User: The target is a Streptomyces gas vesicle protein: MGHDRRRNAAVRTAAVALAARLAELTGIAPRITDEPHAVRIEADVTDAALRRWTELLAVLERGTDYGVTNAPSGQVAWMRIESPRRGPRL

The starting binder is a nanobody: EVQLVESGGGLVQPGGSLTLSCAASGFSISTFNMAWYRQAPGKKRELVAGISIGGRTVYMDSVKGRFTISRDNAKNSVYLQMNSLRAEDTAVYYCAAFKESPDDYDELIDYWGQGTLVTVSS

Structure prediction before any mutation:
Amino acid sequence: MGHDRRRNAAVRTAAVALAARLAELTGIAPRITDEPHAVRIEADVTDAALRRWTELLAVLERGTDYGVTNAPSGQVAWMRIESPRRGPRL
Amino acid sequence: EVQLVESGGGLVQPGGSLTLSCAASGFSISTFNMAWYRQAPGKKRELVAGISIGGRTVYMDSVKGRFTISRDNAKNSVYLQMNSLRAEDTAVYYCAAFKESPDDYDELIDYWGQGTLVTVSS
């Protein structure tokens, strides 16, 4: 059984890899934000990303949750990667 | 001739529902990603919902849980079920199709429809 720091490190490692993939798809470095039990990644919805739509959506679906929101710069795709919870799920 | 034709727009009360349809002719949607965009007066056109060739979906945060995009390749059509409509959903809604190709550097949106107006007003 790992400690919370090990689970958080694994989530961060996964987030960095997914962010690198999003950077390749969008052509712009995504923004990574730490949250108490998750990592949030935000990527601009660029023309390049839309040319690789299926790949973009496949990356986003690897998150616990994902969507699109409006920002001053345009539309932004986001995903969250939550740390796995310990114990039984009800 | 290639066309995307939207239908189903209209005037509806807040909290009401509408189903938008988009019928394609002149090409098969089976090899295209499909999306609904909308544009309100004085605002930029924005992605509302997208659906990939394989059926993967994405939604704008403000419509998630209220709108559902779907595709029916046999009918060459895409749909947007809109529930719990709000005044902020008032816009012209456009159907869009774009190629599934990581190697293609052609235009981003291959085909657009002419739009259908949705007005949410009491």

Where do they meet?

Reply: Every structure and binding verdict here is computed, not measured. Numbering runs sequentially along each chain, without an antibody scheme. Binder CDR residues rest against a target helix bearing L50, W53, T54 and L57, while binder Y59 pairs its backbone with target V68 on a strand.

User: Binder D104, in CDR3, grazes target R51. Before I order D104T, is it predicted to hurt binding?

Reply: No, it looks essentially neutral, and the start remains the incumbent. The mutant's pose is uncertain, so contacts cannot explain this.

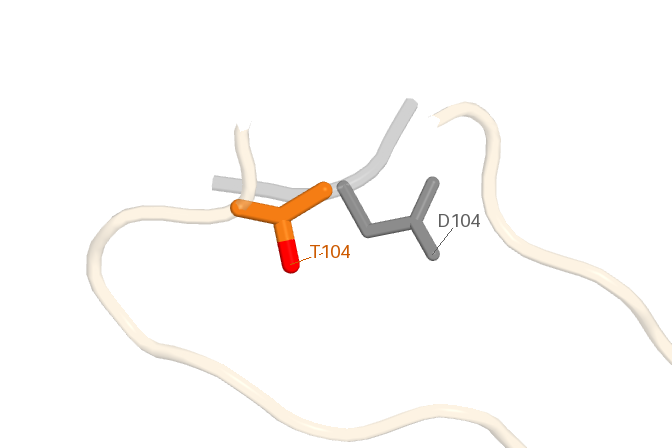
D104T, with the old side chain gray and the new orange; target residues, otherwise blue, are too distant to draw. These views use one predicted model apiece and draw its polar contacts as dashes; the description keeps to bonds found in a majority of the models.

User: Binder N33, in CDR1, rests against target W53. In what direction, if any, would N33S move binding?

Reply: Upward, by prediction, making this the incumbent. Serine keeps that contact and binder A35 joins it, though binder R56 and T57 lose contacts. A smaller side chain may give the indole room.

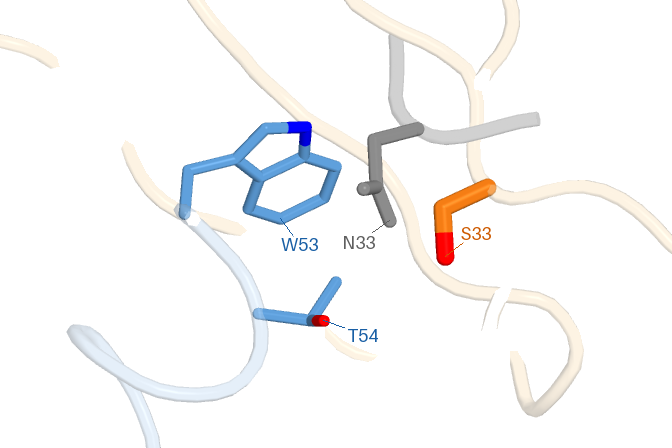
N33S beside target W53 and T54.

User: In CDR3, F98 now leans on target R51 and W53, while P102 has no steady partner. Say whether F98I/P102M hurts or helps.

Reply: It helps predicted binding and becomes the incumbent. Binder I98 retains only target R51, and M102 finds no lasting partner. Isoleucine may fit better, but this pair cannot assign credit.

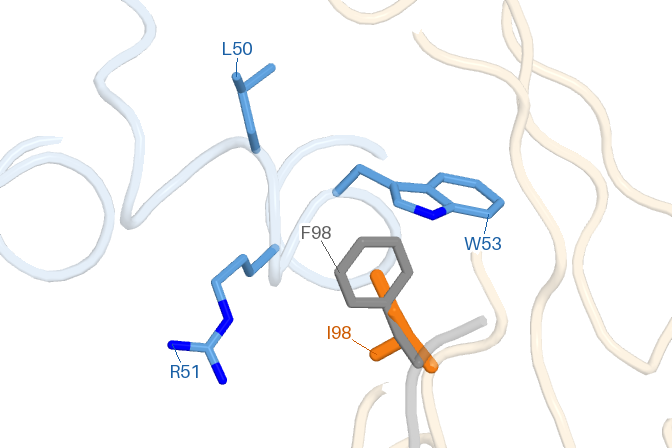
F98I beside target L50, R51 and W53.

User: Binder S33 contacts target W53, and CDR3's L108 contacts target R51. Is binding diminished in S33V/L108I?

Reply: Yes, predicted binding is greatly diminished, with no reliable pose. Both replacements branch near the backbone and might crowd the helix.

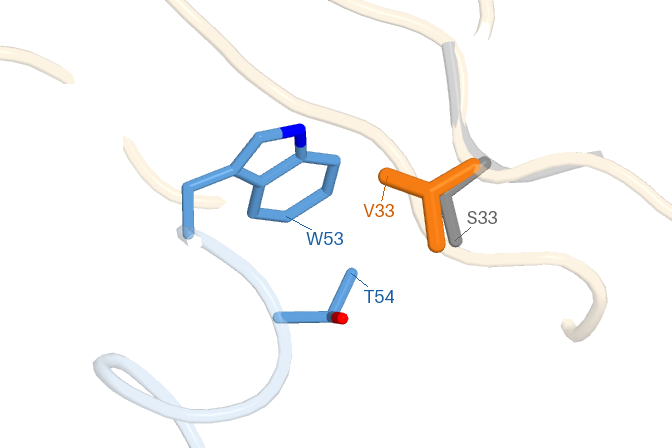
S33V, overlaid on the incumbent's pose, with target W53 and T54.

User: CDR2's T57 brushes target L57, and binder L108 lies against target R51. State how T57E/L108W alters the interaction.

Reply: The modelled interaction is diminished. Binder E57 has no steady partner, and W108 only skims target R51, perhaps being too bulky to settle there.

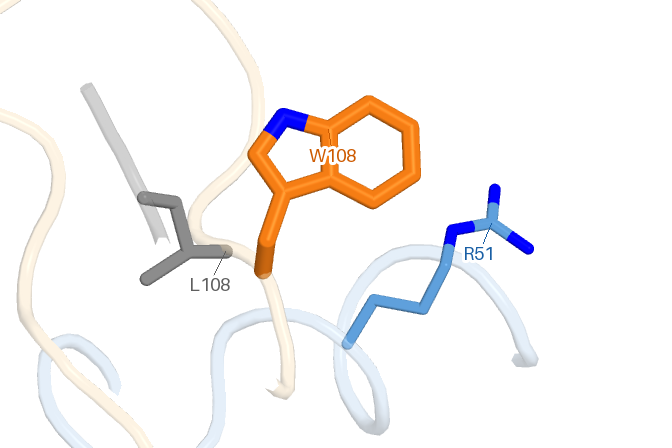
L108W near target R51, with the incumbent overlaid on the new pose.

User: CDR2's S52 grazes target W53, and CDR3's D110 forms a salt bridge with target R51. Does S52K/D110E bind better?

Reply: No, far worse by prediction, and no dependable pose emerges. Lysine may crowd the helix, or the longer acid may misplace the bridge.

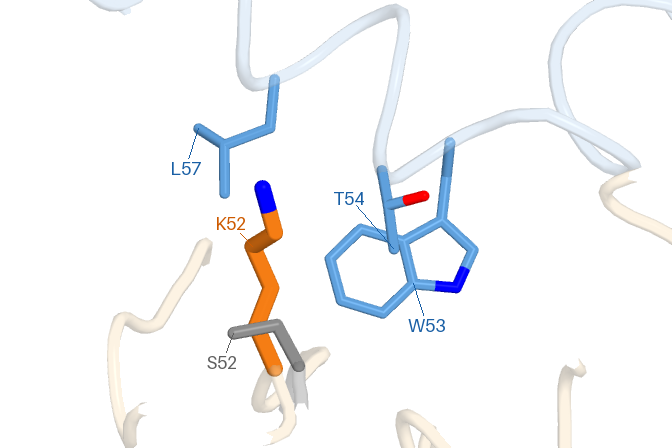
S52K beside target W53, T54 and L57.

User: CDR2's R56 pairs with target E61, and binder I98 contacts target R51. Before I order R56E/I98E, does it hurt?

Reply: Yes, predicted binding suffers badly, leaving the pose unresolved. Reversing the charge probably repels target E61, and glutamate may be costly to bury at binder position 98.

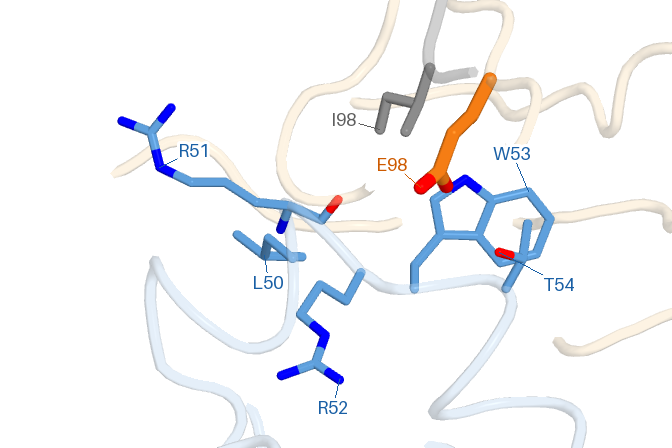
I98E among target L50, R51, R52, W53 and T54.

User: CDR1's M34 and CDR2's I51 both brush target W53. Which way, if any, would M34H/I51E move binding?

Reply: Predicted binding stays about level, and the incumbent stands. Both replacements still only skim target W53, suggesting these positions contribute little to the interface.

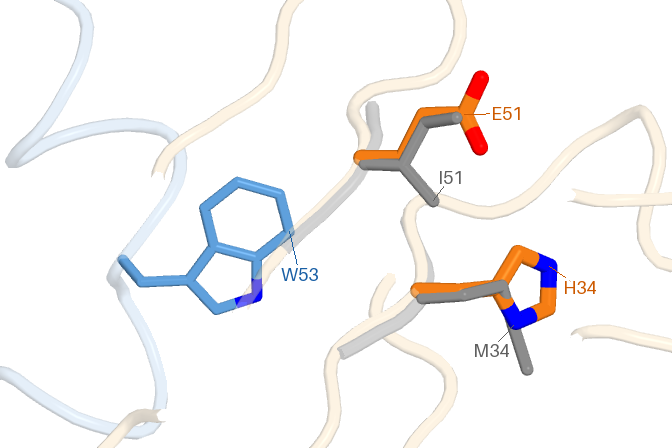
M34H/I51E near target W53.

User: Binder I98 contacts target R51, while CDR3's D103 has no steady partner. Say whether I98F/D103S hurts or helps.

Reply: It hurts predicted binding. Binder F98 only grazes target L50 and R51, and S103 stays free. Binder K64 gains a hydrogen bond to target Y66's backbone, but binder Y37 loses one to target L50's. The ring may sit less snugly.

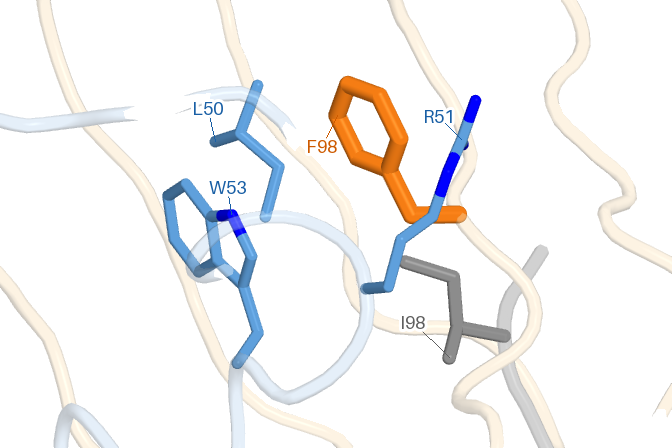
I98F beside target L50, R51 and W53.

User: CDR3's E100 rests on target T54, and binder D110 pairs with target R51. Is binding diminished in E100R/D110F?

Reply: Yes, diminished in the prediction. Binder R100 bridges to target E55 but approaches the positive target R52. Binder F110 lies against target R51, which binder I98 no longer contacts. Repulsion and the lost bridge plausibly outweigh the new one.

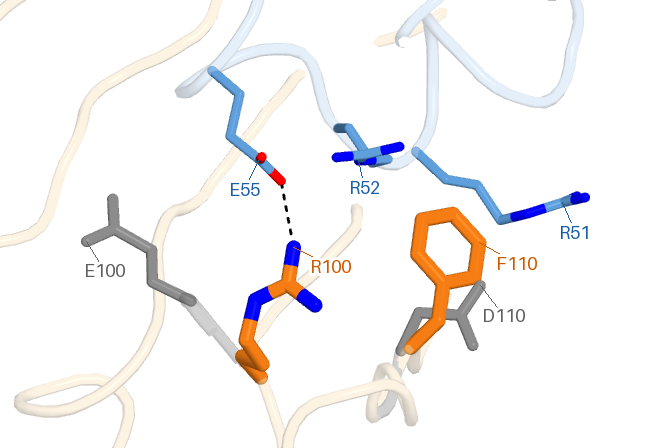
E100R/D110F with target R51, R52 and E55, the incumbent overlaid on the new pose.

User: Binder I98 and E100 contact target R51 and T54, respectively. State how I98E/E100Q alters the interaction.

Reply: The computed interaction is sharply diminished, with no trustworthy pose. Both mutants containing I98E fare badly, which suggests an acid is unwelcome there, though neither isolates it.

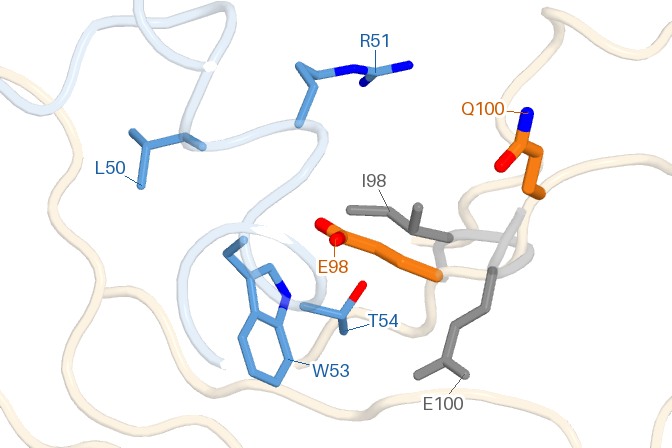
I98E/E100Q among target L50, R51, W53 and T54.

User: Binder S52 skims target W53, and binder D110 bridges to target R51. Does S52R/D110T bind better?

Reply: No, it is predicted to bind far worse and cannot be placed reliably. Again a long cation replaces serine while the aspartate changes, so either could be responsible.

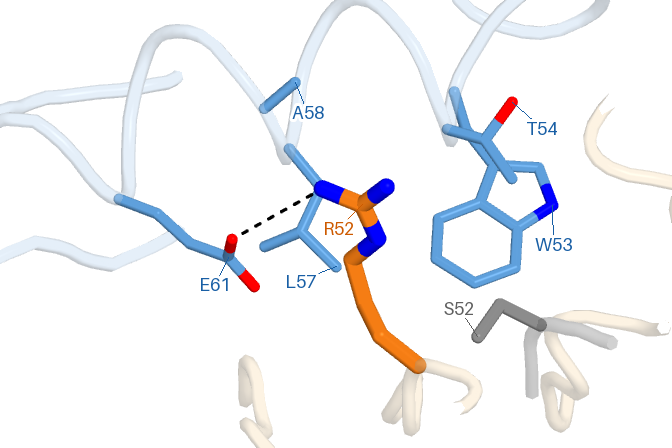
S52R among target W53, T54, L57, A58 and E61.

User: Binder I98 lies against target R51. Before I order I98F alone, does it hurt?

Reply: Yes, predicted binding suffers. Binder F98 merely brushes target L50, although binder T57 and K64 gain hydrogen bonds to target Y66. Isoleucine apparently fits this background better, supporting its part in the F98I/P102M gain.

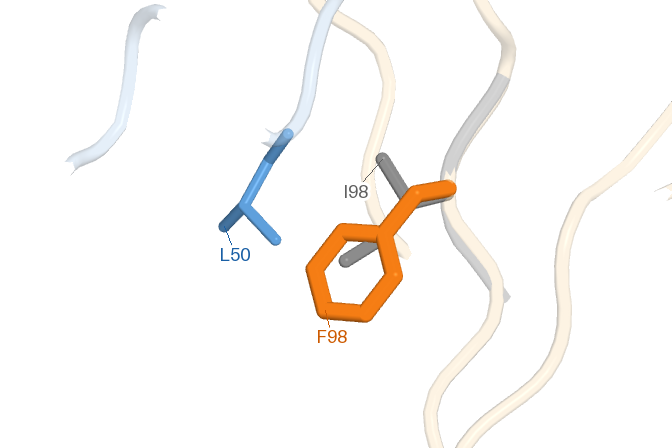
I98F near target L50, with the incumbent overlaid on the new pose.

User: In CDR2, G50 grazes target W53, and T57 grazes target L57. In what direction would G50L/T57Q move binding?

Reply: Downward, by prediction. The new leucine presses against target W53, and the glutamine brushes target Y66. Despite gains elsewhere, binder Y37 loses its hold on target L50, and binder K44 its bond to target S73. Added bulk may displace the framework.

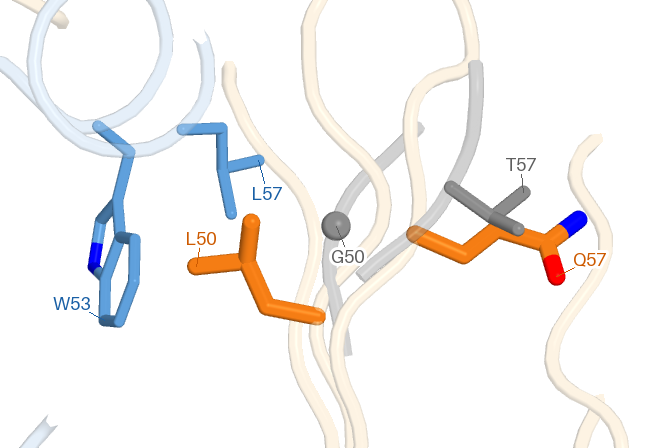
G50L/T57Q beside target W53 and L57.

User: Binder S33 contacts target W53, and binder D110 pairs with target R51. Say whether S33R/D110Y hurts or helps.

Reply: It hurts predicted binding severely, and no convincing pose results. Arginine may overfill the space beside the indole, while tyrosine cannot keep the salt bridge.

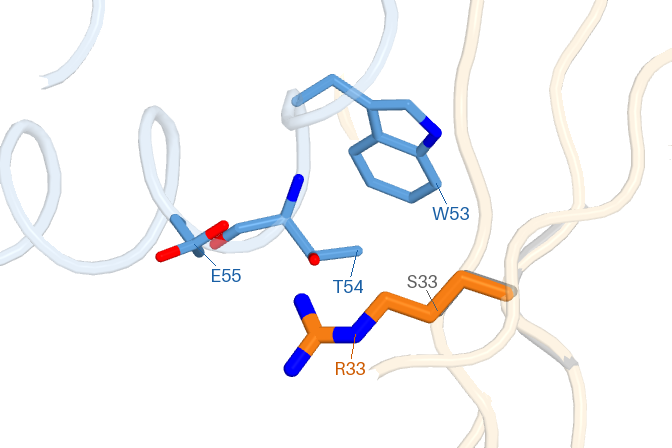
S33R, overlaid on the incumbent's pose, with target W53, T54 and E55.

User: CDR2's G54 has no steady partner, and binder I98 contacts target R51. Is binding diminished in G54D/I98F?

Reply: No, predicted binding is greatly enhanced, making this the incumbent. The pose shifts: binder D54 grazes target T54, and binder F98 settles against target L50. Framework K44, E46 and L47 gain contacts with target P72, N70 and V68, respectively, while binder Y37 releases target L50 and K44 releases target S73.

Since I98F alone is unfavorable, G54D makes the difference alongside phenylalanine. Its light contact doesn't explain so large a gain; it may act through the shifted pose.

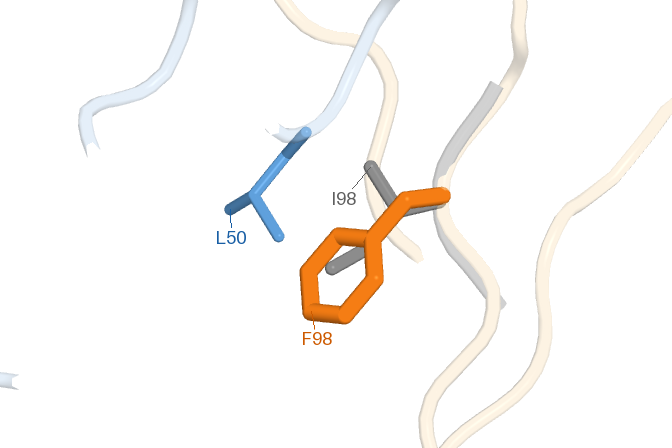
I98F from G54D/I98F near target L50, with the earlier binder overlaid on the new pose.

User: Which design ranks best overall?

Reply: That mutant, which is predicted to bind far better than the start. It carries N33S/G54D/P102M, with position 98 back to phenylalanine: EVQLVESGGGLVQPGGSLTLSCAASGFSISTFSMAWYRQAPGKKRELVAGISIDGRTVYMDSVKGRFTISRDNAKNSVYLQMNSLRAEDTAVYYCAAFKESMDDYDELIDYWGQGTLVTVSS

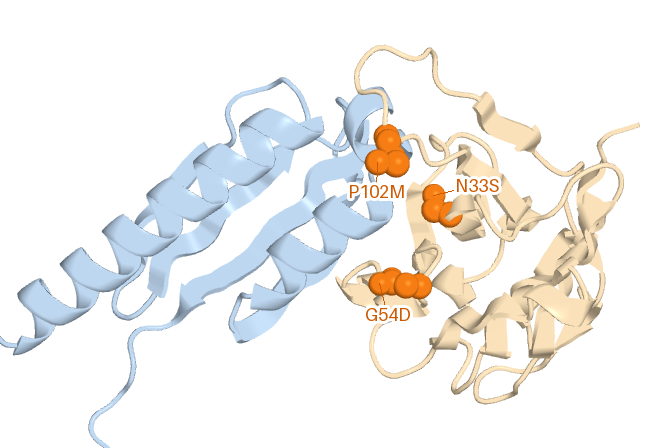
The final complex, target pale blue and binder pale orange, with side chains differing from the start as orange spheres.

User: What does this target want from a binder?

Reply: The predictions favor gripping both helix and strand. Hydrophobic binder V58 spans them, touching target W53, L57, Y66 and V68, and binder Y59 pairs backbones with target V68. Positive binder R56 and K64 meet target E61 and D65, while binder D61 hydrogen-bonds to target W78. In CDR3, hydrophobic F98 and L108 cover target L50, E100 hydrogen-bonds to target T54, and D104 bridges to target R52, though D104T is neutral in the starting background.

On the binder, they favor small serines at 33 and 52, and aspartate at 54 together with phenylalanine at 98; with glycine at 54, isoleucine does better. They disfavor an acid at 56 or 98, added bulk at 33, 50 or 52, and replacing L108 or D110. Those cautions come from paired replacements, so individual blame remains uncertain.